# Nanobody contacts on the helix and loops of anthranilate synthase

This site on bacterial anthranilate synthase posed a problem of mixed chemistry. A binder had to cover a polar helix and neighbouring loops, where charged side chains and exposed backbone lay among aromatic and aliphatic groups. Burying such a surface displaces water, whose hydrogen bonds then need replacing.

Target sequence: MRKSMTTLYLLDNIDSFTYNLVDEFAQLGYALKLYRNTVPADYIYQKMQQETGPVLLVLSPGPGAPANAGSMPELLRLAAGHYPVLGICLGHQAITEHYGGSVGRAGETVHGKTANITLQKHSVFAGLPNPFPVARYHSLMATELPNALTCIAADRHIPMAIIHEQQRMLGFQFHPESILTTLGKPLLEQSIRYLLRSDA

Starting nanobody (VHH): QVQLQESGGGLVQAGGSLRLSCAASGSLFGVNSMTWYRQAPGKQREWVATMWNDGKTFYASSVEGRFTLSRDNAKNTVYLQMNSLKPEDTAVYYCNLRRLIRQYWGQGTQVTVSS

Computed backbone of the complex, before any changes:
Amino acid sequence: MRKSMTTLYLLDNIDSFTYNLVDEFAQLGYALKLYRNTVPADYIYQKMQQETGPVLLVLSPGPGAPANAGSMPELLRLAAGHYPVLGICLGHQAITEHYGGSVGRAGETVHGKTANITLQKHSVFAGLPNPFPVARYHSLMATELPNALTCIAADRHIPMAIIHEQQRMLGFQFHPESILTTLGKPLLEQSIRYLLRSDA
Amino acid sequence: QVQLQESGGGLVQAGGSLRLSCAASGSLFGVNSMTWYRQAPGKQREWVATMWNDGKTFYASSVEGRFTLSRDNAKNTVYLQMNSLKPEDTAVYYCNLRRLIRQYWGQGTQVTVSS
Repeated sequence: MRKSMTTLYLLDNIDSFTYNLVDEFAQLGYALKLYRNTVPADYIYQKMQQETGPVLLVLSPGPGAPANAGSMPELLRLAAGHYPVLGICLGHQAITEHYGGSVGRAGETVHGKTANITLQKHSVFAGLPNPFPVARYHSLMATELPNALTCIAADRHIPMAIIHEQQRMLGFQFHPESILTTLGKPLLEQSIRYLLRSDA
Repeated sequence: QVQLQESGGGLVQAGGSLRLSCAASGSLFGVNSMTWYRQAPGKQREWVATMWNDGKTFYASSVEGRFTLSRDNAKNTVYLQMNSLKPEDTAVYYCNLRRLIRQYWGQGTQVTVSS
């Protein structure tokens, strides 16, 4: 049977670097639909449902707290359990809150610093170095992870990657799209393959 | 195992009406959206209408005002009432249910609208 094209739906939380993500996804060969978080969640979700092929929802970085990021919380609520989701920075925090976790201040605002994060064994990280160098650009972090989410990477005590295996949610507190995350493209590719994997 | 079964297709004159049914087996009715697509010969499959699990409905512009979704939760069935049918509505109609990356399709029901 011929495979249908996969479409990535990127919710732009008014992030200055959204086109880095757009460029990375285009280089990986995915069709992309881009919506700002000022577009109502019902409209975006209805557009996702028009696709005949596989769909992945991507939640971009952005300013402020995830609860105040326009249509993002409602779109995530609609999609959870129905579509796989990748959340980056603000999107990772939105996934944390969706499952009942807490997001709060990281103690300092981090702008363009690299960190080496410790990876747990997971197919998303296959073949990547451990520790893994990443770019951090955040003032908020997950301060309490709910039982539903598993932390699969950390910078000491700070959760840097979270996953919900059954509902196919994956979040990164860091920026795989940044030039400072030098292995970000293979990580993004492996993340998308994991989220879209077939179950036999 | 989830299965979807369409019924209600047939031959009808332009201006006529048909009601399609999509019955879902298993536990997925009511937790997932149910979507109708159609495919005319030689064309790509196109979206027709969607009912969300809370009952909200959406329609393609080509059918809005003529087609109406409804459901019977006791029978795990979604209905597509098609009024004022046009020859352009001739297609195989498929119902669909999506859970993450897995899609469930019925076998389709033929609707033929003669002029």

Residues are numbered sequentially along each chain, not by an antibody scheme. All structures and effects described here came from computation, not from experiment.

Initially, the nanobody's CDR2 lay against the target helix running through Asp42 to Gln50, while CDR3 reached the loops around target Gly53, His82 and Gln167. Each mutant was made from, and compared with, the best design up to that point, called the template.

## CDR3 and the target loops

With Thr35→Gln in CDR1, Asn53→His in CDR2 and Leu100→Tyr in CDR3, predicted binding weakened sharply. Nanobody Leu100 had nestled against target Gly81, His82, Tyr83, Pro84, Gln167 and Arg168, with a main-chain hydrogen bond to His82. Thr35 and Asn53 had only grazed target Gln49 and His82, respectively. The mutant could not be placed reliably, and the loss could not be assigned to any one mutation.

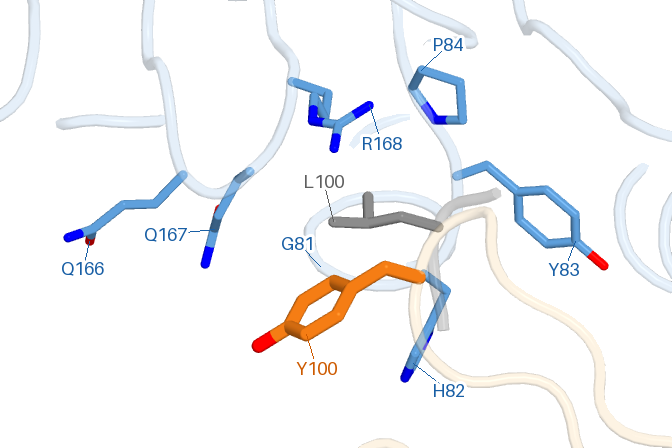
Leu100→Tyr beside target Gly81 to Pro84 and Gln166 to Arg168, with the old side chain gray, the new one orange and target residues blue. These views use one predicted model apiece and draw its polar contacts as dashes; the description keeps to bonds found in a majority of the models.

Leu100→Phe alone pushed predicted binding steeply downward. Again no dependable complex emerged. Phenylalanine kept the hydrophobic character, so the likely difficulty was fitting a larger, rigid ring between the target's His82 and Gln167 loops.

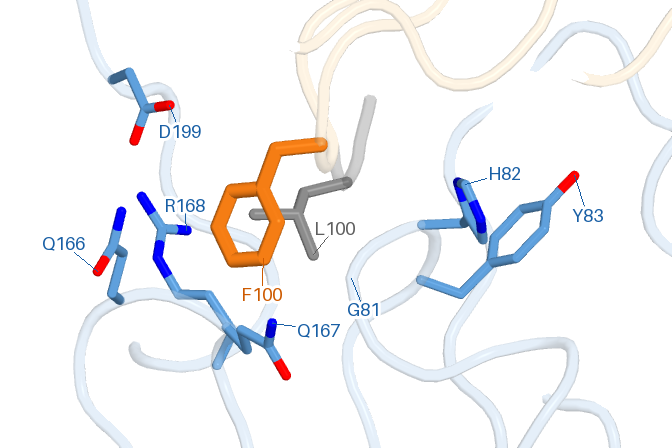
Leu100→Phe near target His82, Tyr83, Gln167 and Arg168.

Modelled binding after Arg98→Lys in CDR3 was worse than the template's. The arginine had hydrogen-bonded to the backbone of target Glu51 and Gly53 while resting on Tyr83. Lysine's placement was uncertain, but the result suggested that charge alone was insufficient: a flat guanidinium group can bridge separate carbonyls more readily than an amine can.

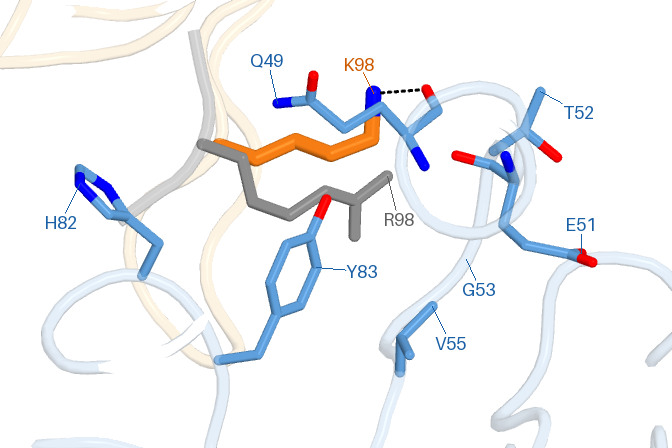
Arg98→Lys near target Glu51, Gly53 and Tyr83.

A mutant combining Arg98→Tyr, Leu100→His and Ile101→Asn was predicted to bind much more weakly than the template. It replaced the arginine and leucine together with the isoleucine that had lain against target Pro84, Leu196, Arg197 and Ser198. No trustworthy pose resulted. Losing both backbone recognition and aliphatic packing was a plausible cause, though the shares could not be separated.

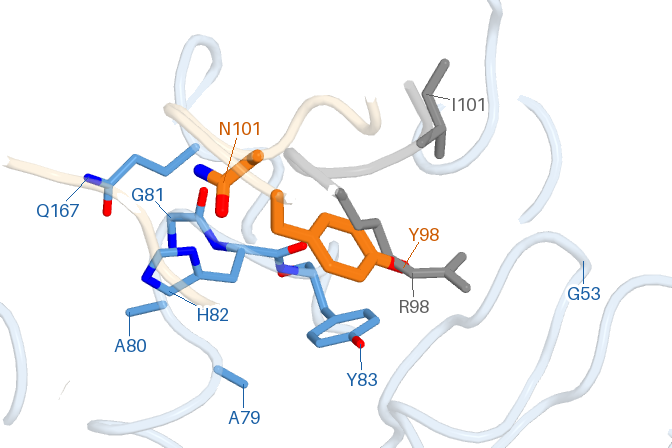
Arg98→Tyr and Ile101→Asn, laid onto the template's pose, with target Gly53, His82, Tyr83 and Gln167.

Leu100→Gln made the nanobody a far poorer predicted binder, also without a settled pose. Glutamine is close to leucine in size, so bulk seemed an unlikely explanation. Its amide may have been costly to bury where leucine had supplied a nonpolar surface.

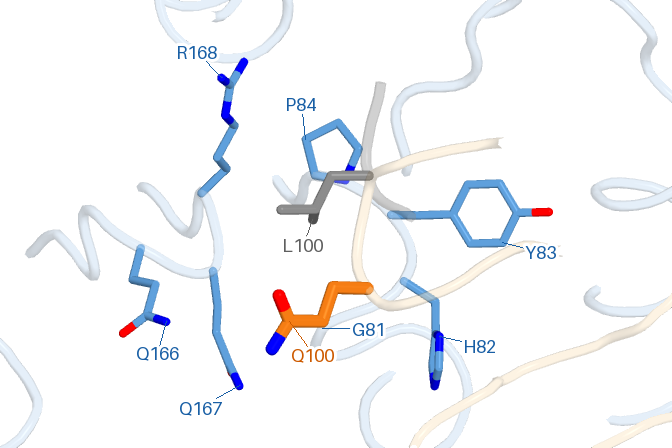
Leu100→Gln, laid onto the template's pose, among target Gly81 to Pro84 and Gln166 to Arg168.

With Ile101→Val, predicted binding improved, and this mutant became the template. Valine kept the contacts with target Pro84 and Leu196, gave up Arg197 and Ser198, and met Arg168. The shorter branched side chain may have sat more comfortably on the hydrophobic patch.

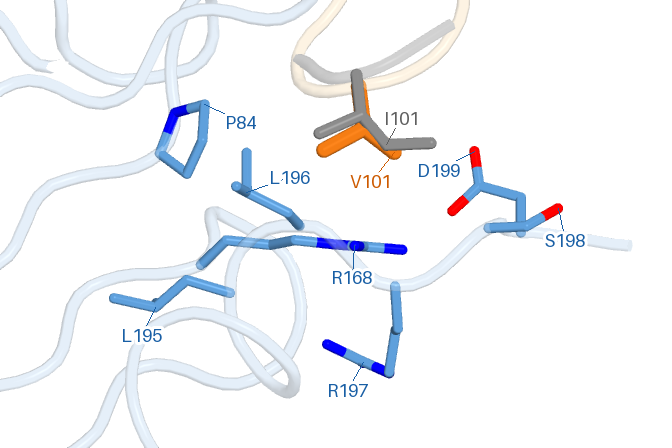
Ile101→Val near target Pro84, Arg168 and Leu196 to Ser198.

## CDR2 on the Asp42 helix

Phe58→Trp in CDR2 moved computed binding upward and was carried forward. Phenylalanine had touched only target Gln46, whereas the larger indole also reached Asp42. Broader coverage of the helix apparently outweighed the loss, elsewhere, of a salt bridge between nanobody Arg102 and target Asp199.

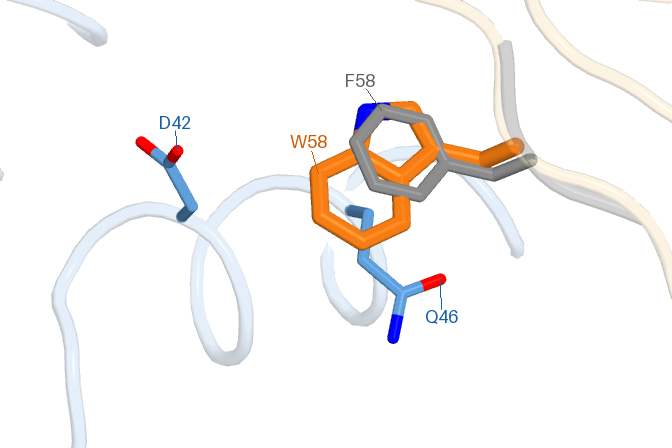
Phe58→Trp against target Asp42 and Gln46.

## Around target His82

After Leu100→Ile, predicted binding fell far below the template's. Isoleucine kept leucine's packing partners and added target Pro84, but the main-chain hydrogen bond to His82 disappeared. Nanobody Asn32 also lost its hydrogen bond to His82, and Val101 left target Arg168. In this setting, branching nearer the backbone may have shifted CDR3 out of register.

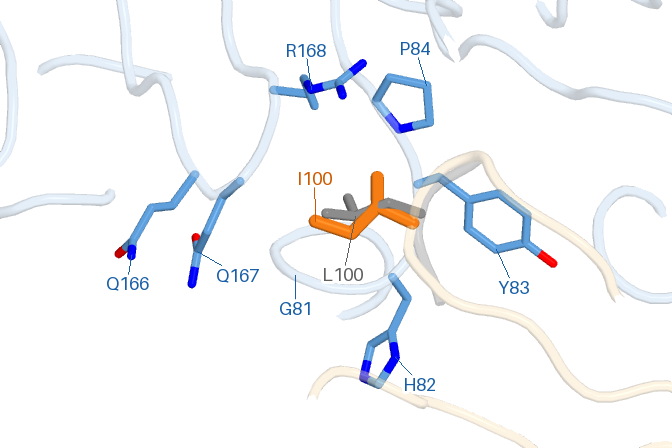
Leu100→Ile among target Gly81 to Pro84 and Gln166 to Arg168.

The Val31→Asp mutant, altered in CDR1, was expected to bind more strongly and became the template. Both side chains merely brushed target His82, so local contacts did not explain the gain. Farther away, nanobody Tyr37 gained packing on target Gln50, and Arg102 regained its salt bridge with target Asp199, now packing against it too.

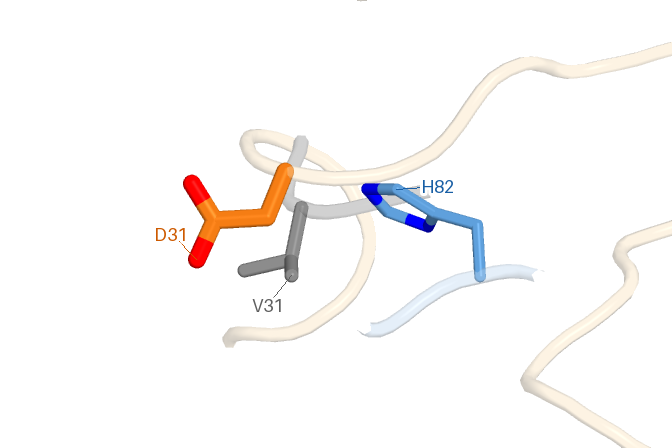
Val31→Asp near target His82.

Asn32→Tyr in CDR1, Trp52→Arg in CDR2 and Leu100→Ile together made the nanobody a better predicted binder, and all were kept. Tyr32 gave up the hydrogen bond to target His82 and found no lasting partner. Trp52 had covered target Asp42, Tyr45, Gln49 and Leu78 and hydrogen-bonded to Gln49. Arg52 instead packed against and hydrogen-bonded to Tyr45 and His82, and also bonded to the Leu78 backbone.

This time Ile100 retained the main-chain bond to target His82, touching Pro84 in place of Tyr83. Nanobody Trp58 exchanged packing on target Asp42 for a hydrogen bond and reached Tyr45, and Trp47 reached Gln46, while the Ser33 bond to target Gln49 and the Val101 contact with Arg168 were lost. No single mutation could be credited, but isoleucine's effect evidently depended on its surroundings.

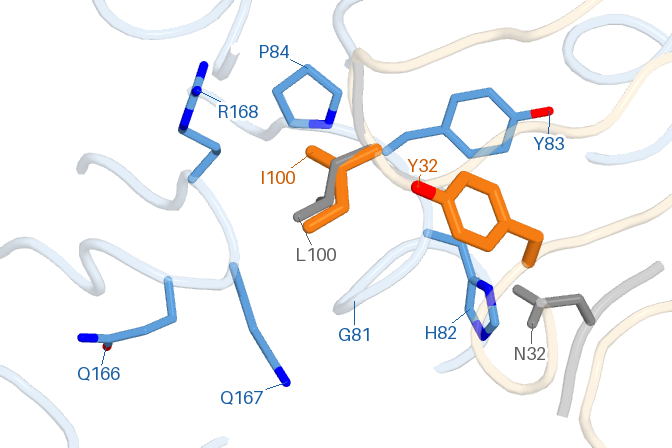
Leu100→Ile and Asn32→Tyr, with target Gly81 to Pro84 and Gln166 to Arg168.

## The helix face and the interface rim

With Lys56→Leu in CDR2, predicted binding held steady, and the template was unchanged. The lysine, originally paired with target Asp42, now lay near the like-charged Arg77. Leucine removed that possible repulsion but made no stable contact, suggesting that the position contributed little.

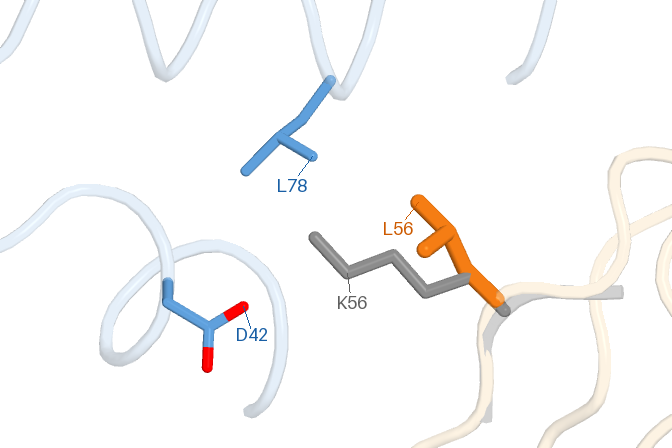
Lys56→Leu near target Asp42 and Leu78.

Arg102→Lys in CDR3 left computed binding essentially where it was and was not adopted. In this template the arginine rested on the target's terminal Ala200, while lysine only skimmed Asp199. Neither contact appeared to matter much.

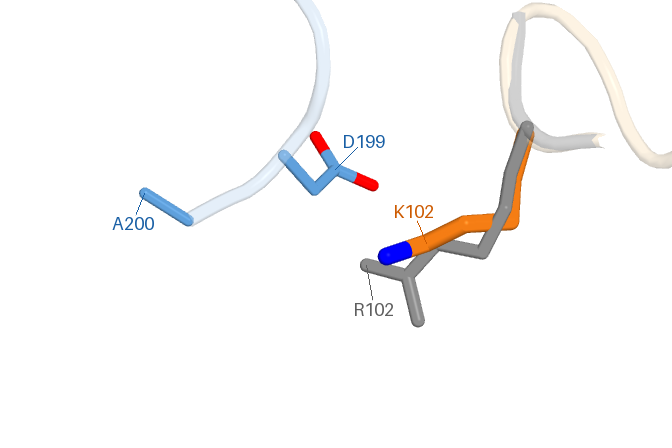
Arg102→Lys near target Asp199 and Ala200.

Predicted binding after Trp58→Gln was much worse than the template's. Tryptophan had hydrogen-bonded to target Asp42 and lain across Tyr45 and Gln49, whereas glutamine touched only Gln46. Nanobody Arg52 also lost its hydrogen bonds to target Tyr45, Leu78 and His82, and new contacts from nanobody Asn53 to His82 did not compensate. The indole therefore seemed both to cover the helix and to help position Arg52.

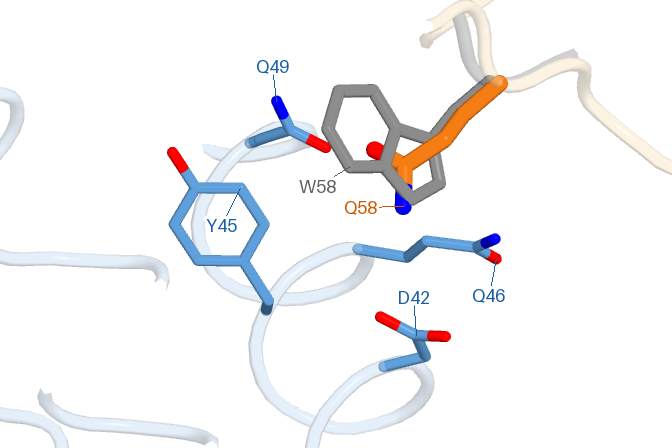
Trp58→Gln against target Asp42, Tyr45, Gln46 and Gln49.

The Arg102→Val mutant was modelled to bind about as strongly as the template, which was retained. Valine lost the contact with target Ala200 and formed no other. Together with the lysine result, this implied that neither charge nor length was needed here.

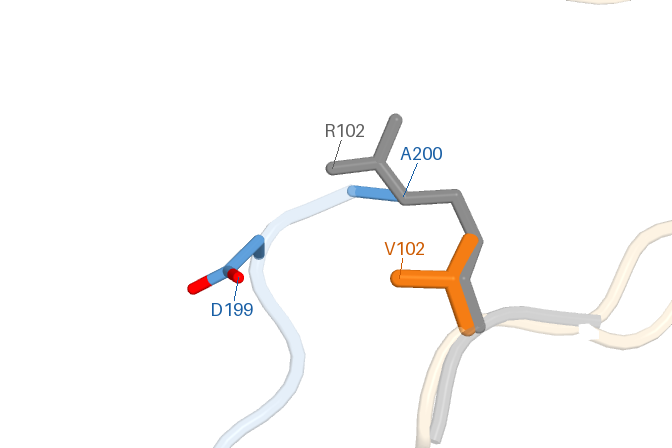
Arg102→Val near target Asp199 and Ala200.

Thr35→Ser in CDR1 made no appreciable difference to predicted binding and was not kept. Neither residue engaged the target persistently. Nanobody Thr50 gained a hydrogen bond to target Gln49 while Arg52 lost its bond to His82, changes that may have offset each other.

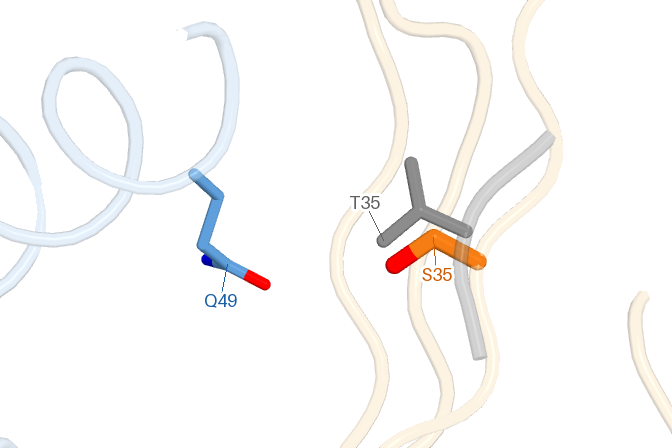
Thr35→Ser near target Gln49.

## What the site favored

The best design carried Val31→Asp, Asn32→Tyr, Trp52→Arg, Phe58→Trp, Leu100→Ile and Ile101→Val. It was predicted to bind far better than the starting nanobody, with a confidently modelled interface.

Final sequence: QVQLQESGGGLVQAGGSLRLSCAASGSLFGDYSMTWYRQAPGKQREWVATMRNDGKTWYASSVEGRFTLSRDNAKNTVYLQMNSLKPEDTAVYYCNLRRIVRQYWGQGTQVTVSS

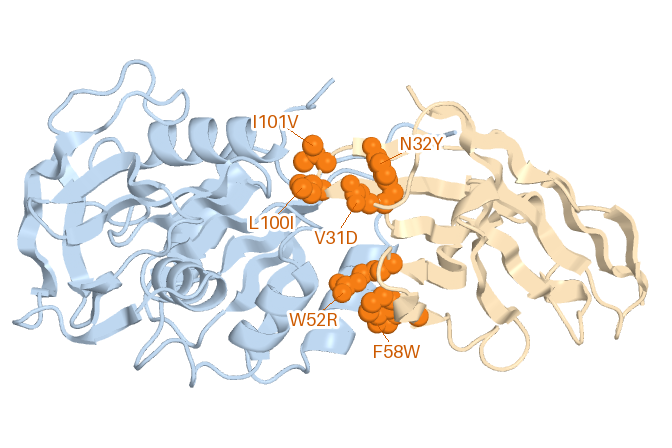
The final complex, with the target pale blue, the nanobody pale orange and side chains that differ from the start as orange spheres.

On the target helix, the predictions favored a large aromatic hydrogen-bond donor, nanobody Trp58, beside Arg52, which linked target Tyr45 to His82 but was never introduced alone. Framework Tyr37 and Trp47 added contacts around target Gln50, although neither was varied. In CDR3, they favored Arg98 for the backbone of target Glu51 and Gly53, an aliphatic residue at 100 that preserved the main-chain bond to target His82, and compact Val101 against target Pro84 and Leu196. Asp31 was favored for unclear reasons, and nanobody positions 35, 56 and 102 tolerated the substitutions tried.

The predictions argued against lysine at nanobody position 98, glutamine at 58, aromatic or polar side chains at 100, and isoleucine at 100 without the accompanying changes at 32 and 52.